# Shaping a nanobody against a DUF503 protein

The surface this nanobody covers is mostly β-strand, edged by loops, with aromatic and aliphatic side chains lying among charged ones. It belongs to a DUF503 domain-containing protein from Bacillota.

Target sequence: MYIAAIRALLKLTDRGTLKDKRRVVKGFLAEMERECRVSATETGWQDSTAFFEAGLCKATSDHRVAERVIDHVSRRIYEDPRFCYVELRTEIIPMG

Starting nanobody: QVQLVESGGGLVQAGGSLRLSCAASGRSISTSYSGWFRQAPGKEREFVAVVVSSAGYTDYAHSVKGRFTISRDNAKNTVYLQMNSLKPEDTAVYYCAVKIFYRVLESEYYWGQGTQVTVSS

In silico complex, binder last:
Amino acid sequence: MYIAAIRALLKLTDRGTLKDKRRVVKGFLAEMERECRVSATETGWQDSTAFFEAGLCKATSDHRVAERVIDHVSRRIYEDPRFCYVELRTEIIPMG
Amino acid sequence: QVQLVESGGGLVQAGGSLRLSCAASGRSISTSYSGWFRQAPGKEREFVAVVVSSAGYTDYAHSVKGRFTISRDNAKNTVYLQMNSLKPEDTAVYYCAVKIFYRVLESEYYWGQGTQVTVSS
Repeated sequence: MYIAAIRALLKLTDRGTLKDKRRVVKGFLAEMERECRVSATETGWQDSTAFFEAGLCKATSDHRVAERVIDHVSRRIYEDPRFCYVELRTEIIPMG
Repeated sequence: QVQLVESGGGLVQAGGSLRLSCAASGRSISTSYSGWFRQAPGKEREFVAVVVSSAGYTDYAHSVKGRFTISRDNAKNTVYLQMNSLKPEDTAVYYCAVKIFYRVLESEYYWGQGTQVTVSS
């Protein structure tokens, strides 16, 4: 089994209030879970009006599937107009 | 272990300036997220400024933008907060925080003990 792991540091294109940012973050996380079938949560910078950090992961049967998950998630994030800065760190973790 | 030591706080008149320093030991902060938070008496801790990634990208709370500048000196493993045009509402204990990554989804926050900034009217 392999875990596809992604850390995303994202800056919002349109900076609003902290409430506005939290709405965008909640929507993004739900979209990732629904459309990419990953577990996703906010992992940092909860008090910034412009930045947030998300952790995303998925258990997969093999390394190639994990690579495709990472590629799919990464493309969707890079293409998202809500973010003007994207920094991704990825890891494929063998589990057993 | 990572240890953070803040310095540079004190008493200053409104309109004055202070420069806070946060020296890190134990691990490099060059690829970490480094930031400043503050807490006034009876209030919750609030975000002030952050420098993220090796590229040195920065962000600020709206209340300090244009007055405060965060910077990082990787050779000294130190993060700074230059505070200009200080106001009485900037009075707080200022905390340095660094988020260190051990793996992509494994990290830990480290906090300094805080330095008092008092701005007299």

Numbering runs sequentially along each chain, without an antibody scheme. Every structure and outcome here is a model's prediction, untested by experiment.

At the start, the binder's CDR1 and nearby framework meet the target's Trp45, CDR2 lies by its Phe51, and CDR3 reaches across its Arg7 toward Glu91. Each design makes two edits to the binder and is compared with the working design, the best so far.

## 1. Asp59Leu + Arg103Trp

What happens when a charge in CDR2 and another in CDR3 turn hydrophobic? The design scores far below the starting nanobody, and the model cannot place it reliably. Asp59 had formed a salt bridge with the target's Arg15, and Arg103 with its Glu91. Neither replacement can pair with a charge, which may explain the loss.

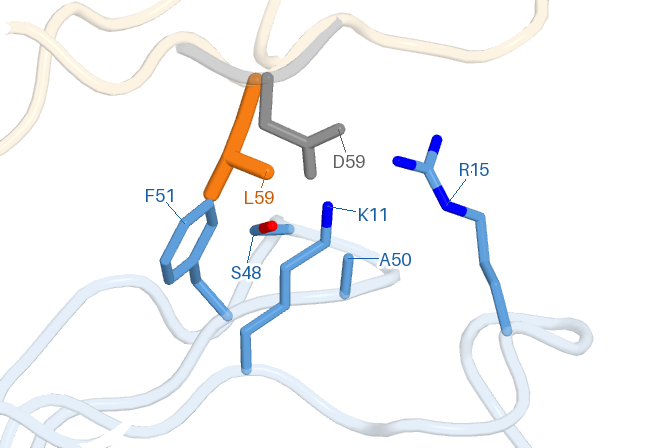
Asp59Leu, overlaid on the earlier pose near the target's Arg15 and Phe51, with the old side chain gray, the new one orange and target residues blue. Each close-up shows one of several predicted models, with close polar atoms joined by dashes; only those that persist from model to model count as bonds in the text.

## 2. Phe101Leu + Leu105Ile

How does CDR3 take two hydrophobic swaps? The modelled interface deteriorates. Position 101 keeps the target's Arg7 but exchanges Glu53 for Arg89, while position 105 leaves Ala5, Arg7 and Gly55 for Ile93. The binder also loses hydrogen bonds from Tyr33 and the Val104 backbone, and its Lys99 nears the like-charged Arg7. Side-chain shape seems to matter for seating this loop.

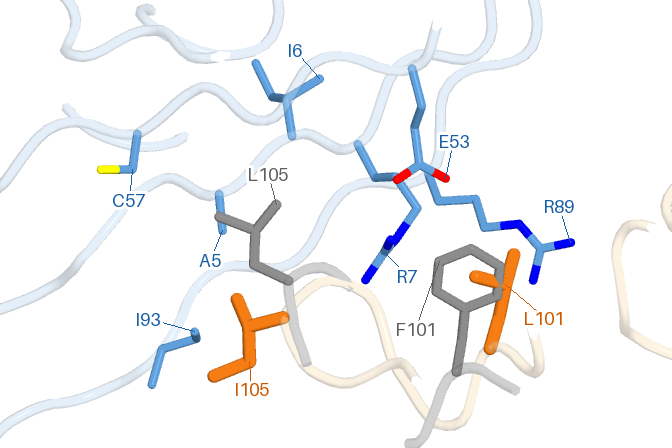
Phe101Leu and Leu105Ile with the target's Ala5, Arg7, Glu53, Arg89 and Ile93.

## 3. Ser53Phe + Phe101Ile

And if CDR2 gains a ring while CDR3 gives one up? This scores below the working design. Ser53 had hydrogen-bonded to the target's Tyr85, whereas Phe53 finds no lasting partner. Ile101, like leucine, trades the target's Glu53 for Arg89, and the binder's Lys99 again approaches Arg7. A flat ring may fit position 101 better than a branched chain.

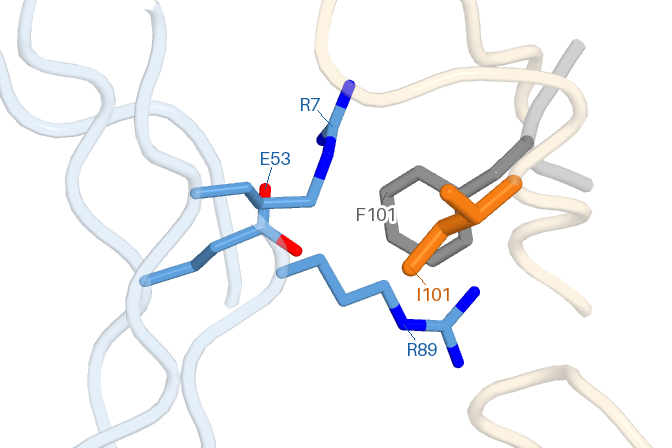
Phe101Ile beside the target's Arg7, Glu53 and Arg89.

## 4. Tyr57Leu + Phe101Tyr

What if CDR2 loses a tyrosine and CDR3 gains one? The pair is predicted to boost binding, and this becomes the working design. Leu57 gives up a hydrogen bond and packing with the target's Lys11, but keeps Phe51 and adds Tyr85, both good partners for a hydrophobic chain. Tyr101 preserves the ring's packing and hydrogen-bonds to the target's Glu53, which the binder's Tyr33 stops doing. The binder's Ala55 also reaches Tyr85, and its Arg103 backbone bonds to Arg7. Either edit could account for the gain.

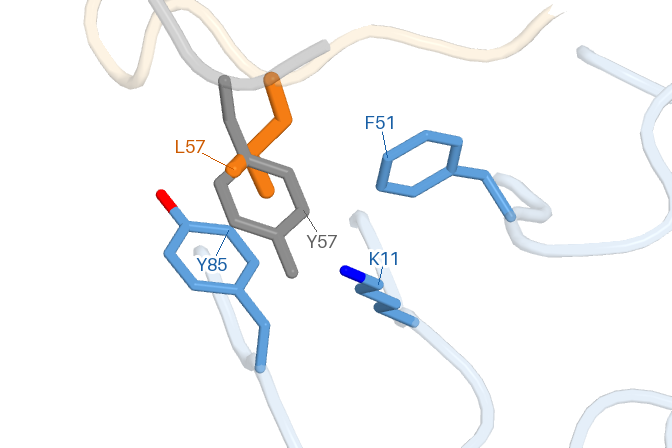
Tyr57Leu among the target's Lys11, Phe51 and Tyr85.

## 5. Arg103Ser + Leu105Asn

How do small polar residues fare in CDR3? The design scores far below the working design and has no dependable placement. Serine cannot reproduce Arg103's salt bridge with the target's Glu91, and asparagine is probably a poor substitute for leucine against its Ala5, Arg7 and Gly55.

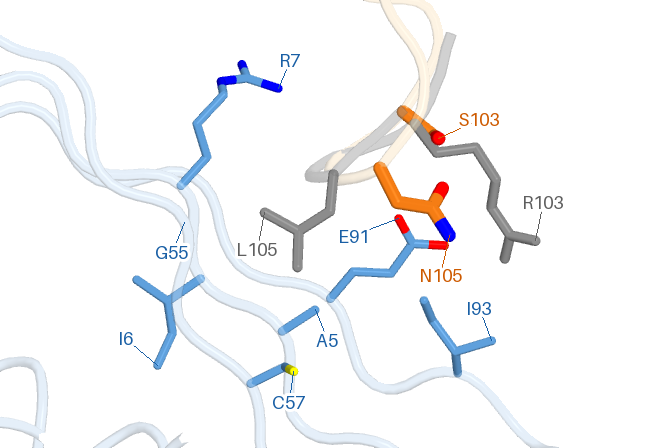
Arg103Ser and Leu105Asn with the target's Ala5, Arg7, Gly55 and Glu91.

## 6. Leu57His + Asp59Asn

What do a polar ring and a neutral amide do in CDR2? They are predicted to diminish binding. His57 still rests on the target's Phe51 and Tyr85. Asn59 keeps the hydrogen bond to its Ser48, but the salt bridge with Arg15 becomes an ordinary hydrogen bond. The missing charge is a plausible cause, though histidine's polarity may contribute.

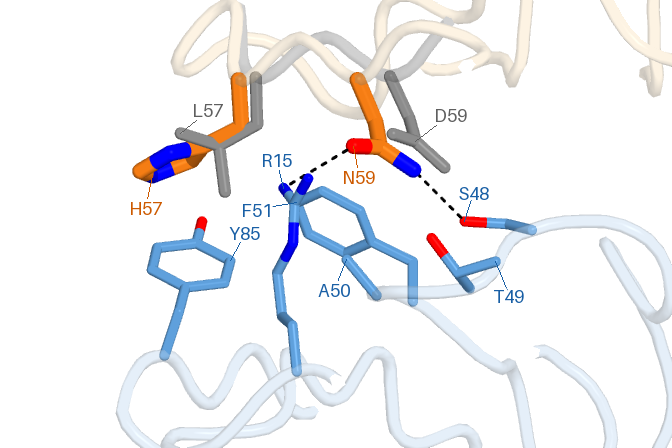
Leu57His and Asp59Asn near the target's Arg15, Ser48, Phe51 and Tyr85.

## 7. Ser34Lys + Ser54Pro

What comes of replacing a serine in both CDR1 and CDR2? The design scores about level with the working design, which stays. Position 34 goes from no regular contact to grazing the target's Trp45, and position 54 only brushes its Glu87 and Arg89 before and after. Both appear peripheral in this pose.

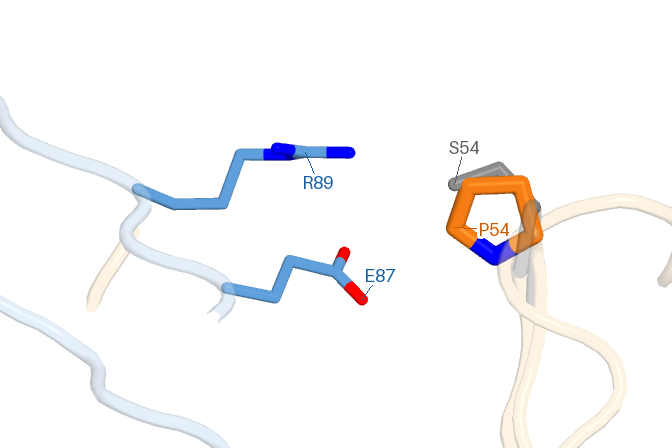
Ser54Pro beside the target's Glu87 and Arg89.

## 8. Tyr33Pro + Val52Ala

What follows when CDR1 and CDR2 each shed bulk? The modelled interface improves, and both edits enter the working design. Pro33 keeps the target's Trp45 but releases Leu9, while position 52 moves from Leu9 to Phe51. The binder's Ala55 loses touch with Tyr85. These contacts do not readily explain the gain, though compact residues may let the loops settle around the target's rings.

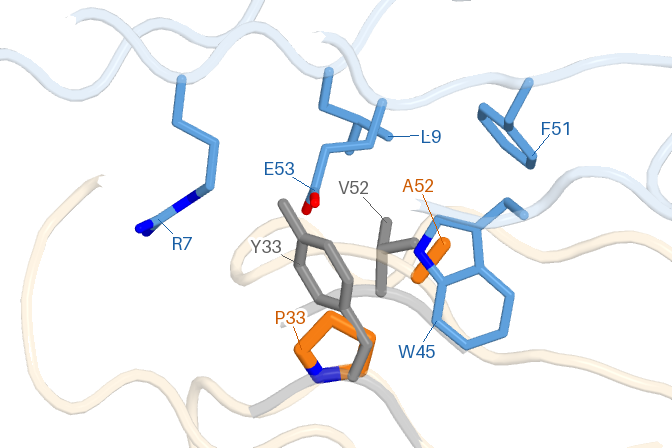
Tyr33Pro and Val52Ala with the target's Leu9, Trp45 and Phe51.

## 9. Val50Ala + Ala52Gln

Suppose one CDR2 side chain shrinks and another grows? The result scores below the working design. Ala50 still meets the target's Trp45, with less hydrophobic surface to offer. Gln52 leaves its Phe51 for Leu9 and Trp45, bringing a polar amide into nonpolar surroundings. Either change could be costly.

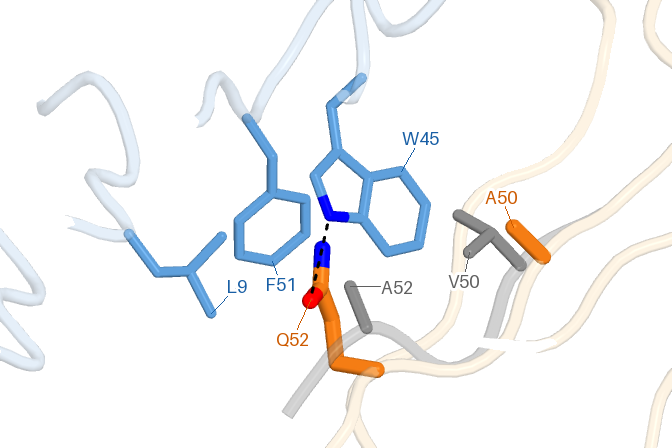
Val50Ala and Ala52Gln against the target's Leu9, Trp45 and Phe51.

## 10. Ser53Thr + Tyr101Phe

How much do a methyl added in CDR2 and a hydroxyl removed in CDR3 matter? The modelled interface deteriorates sharply. Thr53, like the serine by this stage, only skims the target's Leu9, Tyr85 and Glu87. Phe101 retains the packing on its Arg7 and Glu53 but loses the hydrogen bond to Glu53. That points toward the hydroxyl, although threonine's branching could also disturb CDR2.

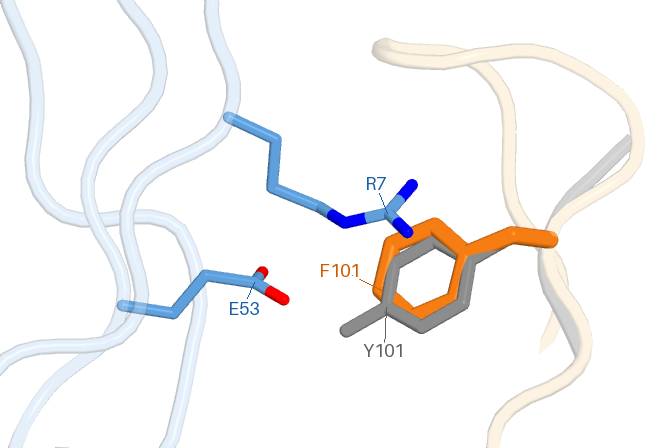
Tyr101Phe beside the target's Arg7 and Glu53.

## 11. Tyr101Arg + Leu105Asp

What about a pair of opposite charges in CDR3? The design scores far below the working design, with no trustworthy pose. Both displaced residues had packed on the target's Arg7. Arginine at 101 could repel it, and aspartate at 105 would put a charge where leucine covered the target's nonpolar Ala5 and Gly55.

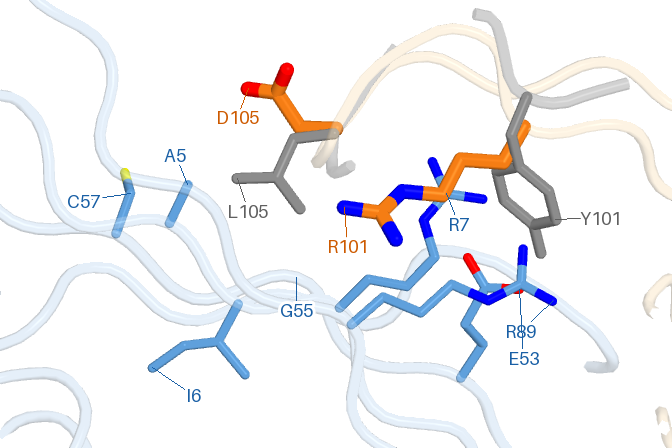
Tyr101Arg and Leu105Asp with the target's Ala5, Arg7, Glu53 and Gly55.

## 12. Ser54Thr + Leu105Gln

How does threonine in CDR2 combine with glutamine in CDR3? Predicted binding diminishes greatly, and the binder's position becomes uncertain. In the working design, Ser54 now hydrogen-bonds to the target's Glu87. Threonine could in principle do likewise, so suspicion falls more on the polar replacement for Leu105.

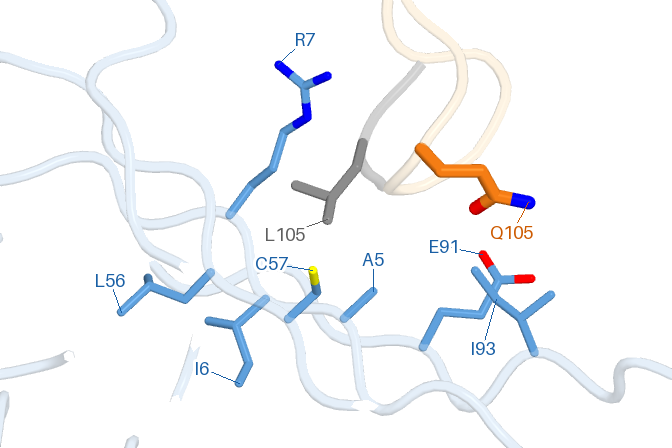
Leu105Gln near the target's Ala5, Ile6 and Arg7.

## 13. Ser53Phe + Ser54Tyr

What do two adjacent aromatic rings bring to CDR2? The modelled interface deteriorates. Phe53 gains packing on the target's Leu9 and Glu87, but Tyr54 drops the hydrogen bond to Glu87 and merely grazes Tyr85. The added bulk apparently does not repay that lost bond.

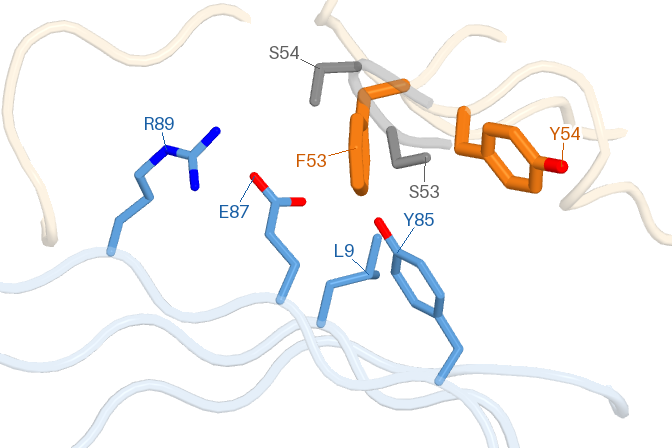
Ser53Phe and Ser54Tyr with the target's Leu9, Tyr85 and Glu87.

## 14. Lys99Arg + Leu105Pro

How does CDR3 respond to a different positive residue and a proline? This scores far below the working design, and no convincing complex emerges. Lys99 had bonded to the target's Thr43 backbone and formed a salt bridge with its Glu53, an arrangement that bulkier arginine may not fit. Proline removes Leu105's side chain and constrains the backbone, so either edit could be responsible.

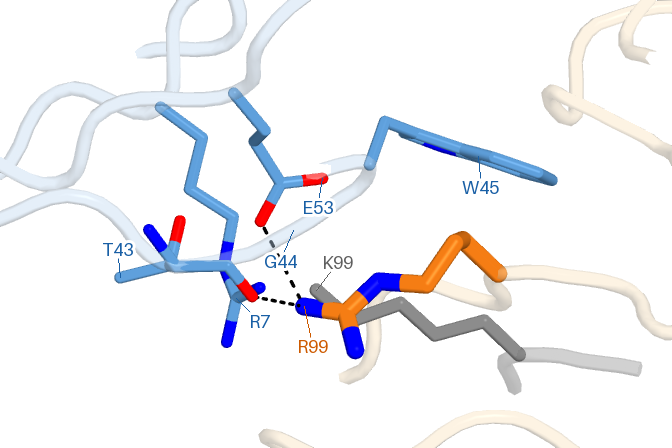
Lys99Arg near the target's Arg7, Thr43 and Glu53.

## 15. Tyr101Glu + Leu105Ile

What if CDR3 takes an acid and a leucine isomer? The pair is predicted to diminish binding severely. Glu101 forms salt bridges with the target's Arg7 and Arg89, but sits near the like-charged Glu53, formerly tyrosine's partner. Ile105 again shifts to the target's Ile93. The binder's Val104 loses packing on Arg7 while its Lys99 draws near that arginine. New salt bridges need not make up for a displaced loop.

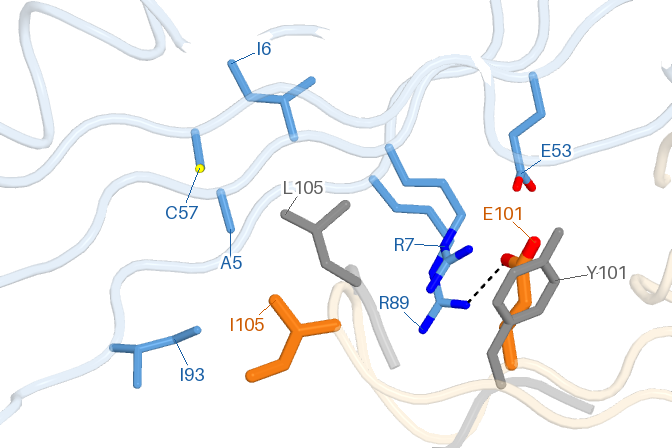
Tyr101Glu and Leu105Ile with the target's Arg7, Glu53, Arg89 and Ile93.

## 16. Gly35Asp + Ser53Gly

What happens when CDR1 loses a glycine and CDR2 gains one? The design scores above the working design and replaces it. Asp35 hydrogen-bonds to the target's Trp45, where glycine made no sustained contact. Gly53 hardly meets the target, yet its neighbours gain: Ala52 packs on Trp45, the Ser54 backbone bonds to Glu87, and Ala55 returns to Tyr85. Glycine's flexibility may help the loop settle, though the two edits cannot be separated.

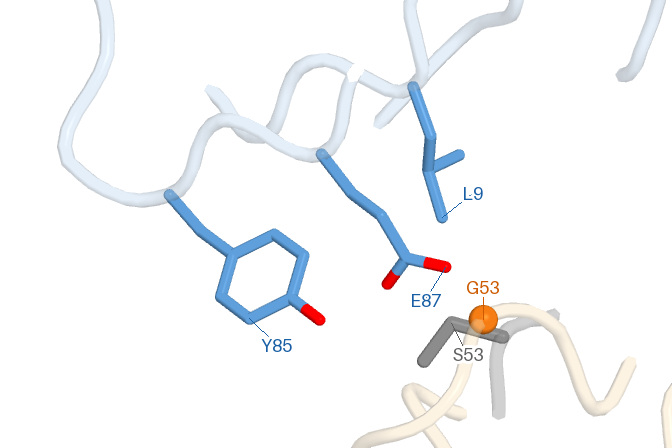
Ser53Gly near the target's Leu9, Tyr85 and Glu87.

## 17. Tyr101Lys + Tyr109Asp

What results from exchanging two CDR3 tyrosines for charges? Predicted binding diminishes steeply, and the model settles on no reliable arrangement. Lysine removes the ring that lay on the target's Arg7 and Glu53, and could repel Arg7. Tyr109 had only brushed the target's Trp45, so any cost there may come through the loop's own structure.

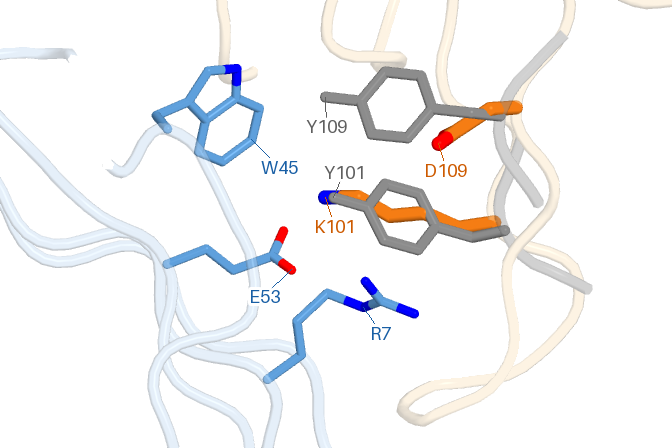
Tyr101Lys and Tyr109Asp with the target's Arg7, Trp45 and Glu53.

## 18. Leu57Ala + Thr58Val

How do alanine and valine fare side by side in CDR2? The modelled interface deteriorates markedly. Leu57 by now spans the target's Leu9, Lys11, Phe51 and Tyr85, whereas alanine reaches only Phe51. Position 58 just skims Phe51 either way, so the lost leucine packing is the likelier cause.

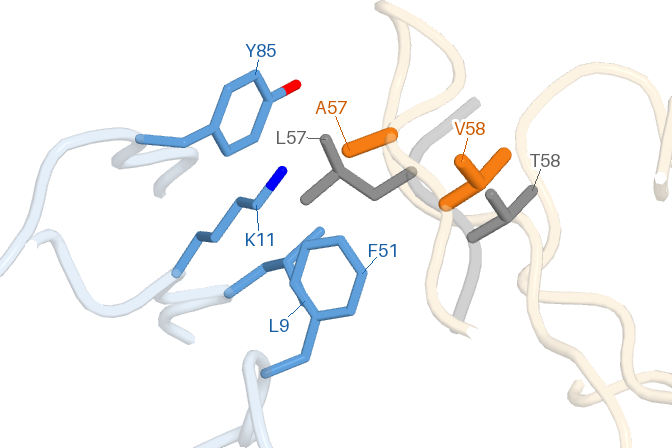
Leu57Ala and Thr58Val with the target's Leu9, Lys11, Phe51 and Tyr85.

## 19. Ser54Pro + Leu105Ile

What do proline in CDR2 and isoleucine in CDR3 do together? The design scores far below the working design. Pro54 packs on the target's Glu87 but cannot donate serine's side-chain and backbone hydrogen bonds, which were absent when proline appeared in design 7. Ile105 keeps only the target's Ala5, losing Arg7 and Gly55. An edit tolerated earlier may become costly once its position has acquired a role.

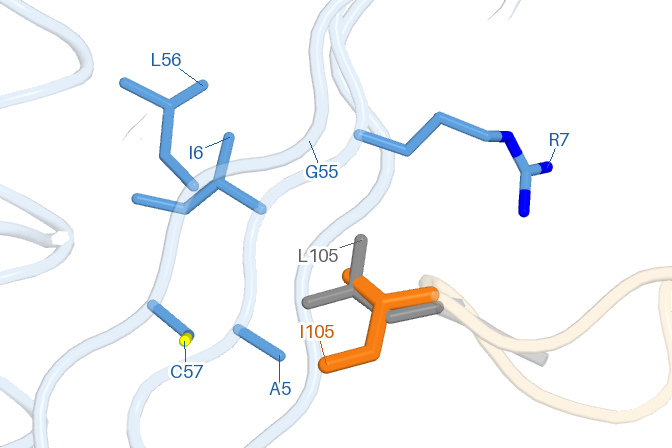
Leu105Ile beside the target's Ala5, Arg7 and Gly55.

## What this target wants

The best overall is design 16, which scores far above the start and has a confidently modelled interface. It carries Tyr33Pro + Gly35Asp + Val52Ala + Ser53Gly + Tyr57Leu + Phe101Tyr.

Final nanobody: QVQLVESGGGLVQAGGSLRLSCAASGRSISTSPSDWFRQAPGKEREFVAVVAGSAGLTDYAHSVKGRFTISRDNAKNTVYLQMNSLKPEDTAVYYCAVKIYYRVLESEYYWGQGTQVTVSS

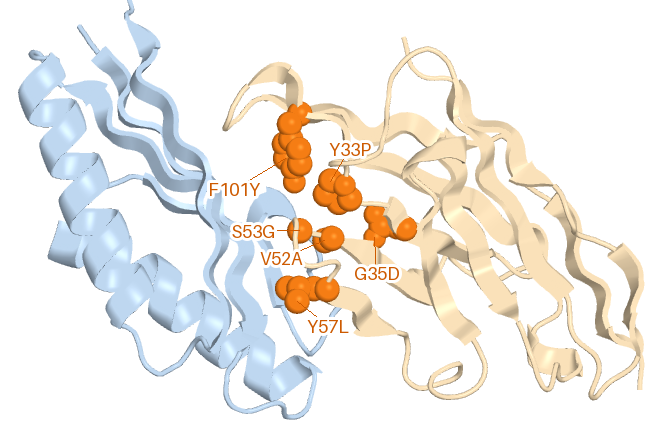
The final complex, with the target pale blue, the binder pale orange and side chains that differ from the start as orange spheres.

Because edits came in pairs, preferences at single positions are inferences. In CDR3, the predictions favor tyrosine at 101, lying on the target's Arg7 and bonding to its Glu53, and leucine at 105, covering its Ala5, Arg7 and Gly55. The binder's Lys99 and Arg103 supply positive partners for the target's Glu53 and Glu91. Val104, never edited, packs between two target strands and makes backbone bonds to Arg7 and Glu91.

Around the target's Trp45 and Phe51, the predictions favor the compact, nonpolar Pro33, Val50 and Ala52, with Asp35 accepting a hydrogen bond from the tryptophan. The rest of CDR2 does best with glycine at 53, serine at 54 for the target's Glu87, leucine at 57 for its Phe51 and Tyr85, and aspartate at 59 for its Arg15.

The predictions argue against bulk at 53, a charged or aliphatic residue at 101, shrinking Leu57 to alanine, and removing the charges at 59 and 103. Every design that replaces Leu105 also scores lower, even when the substitute is as similar as isoleucine.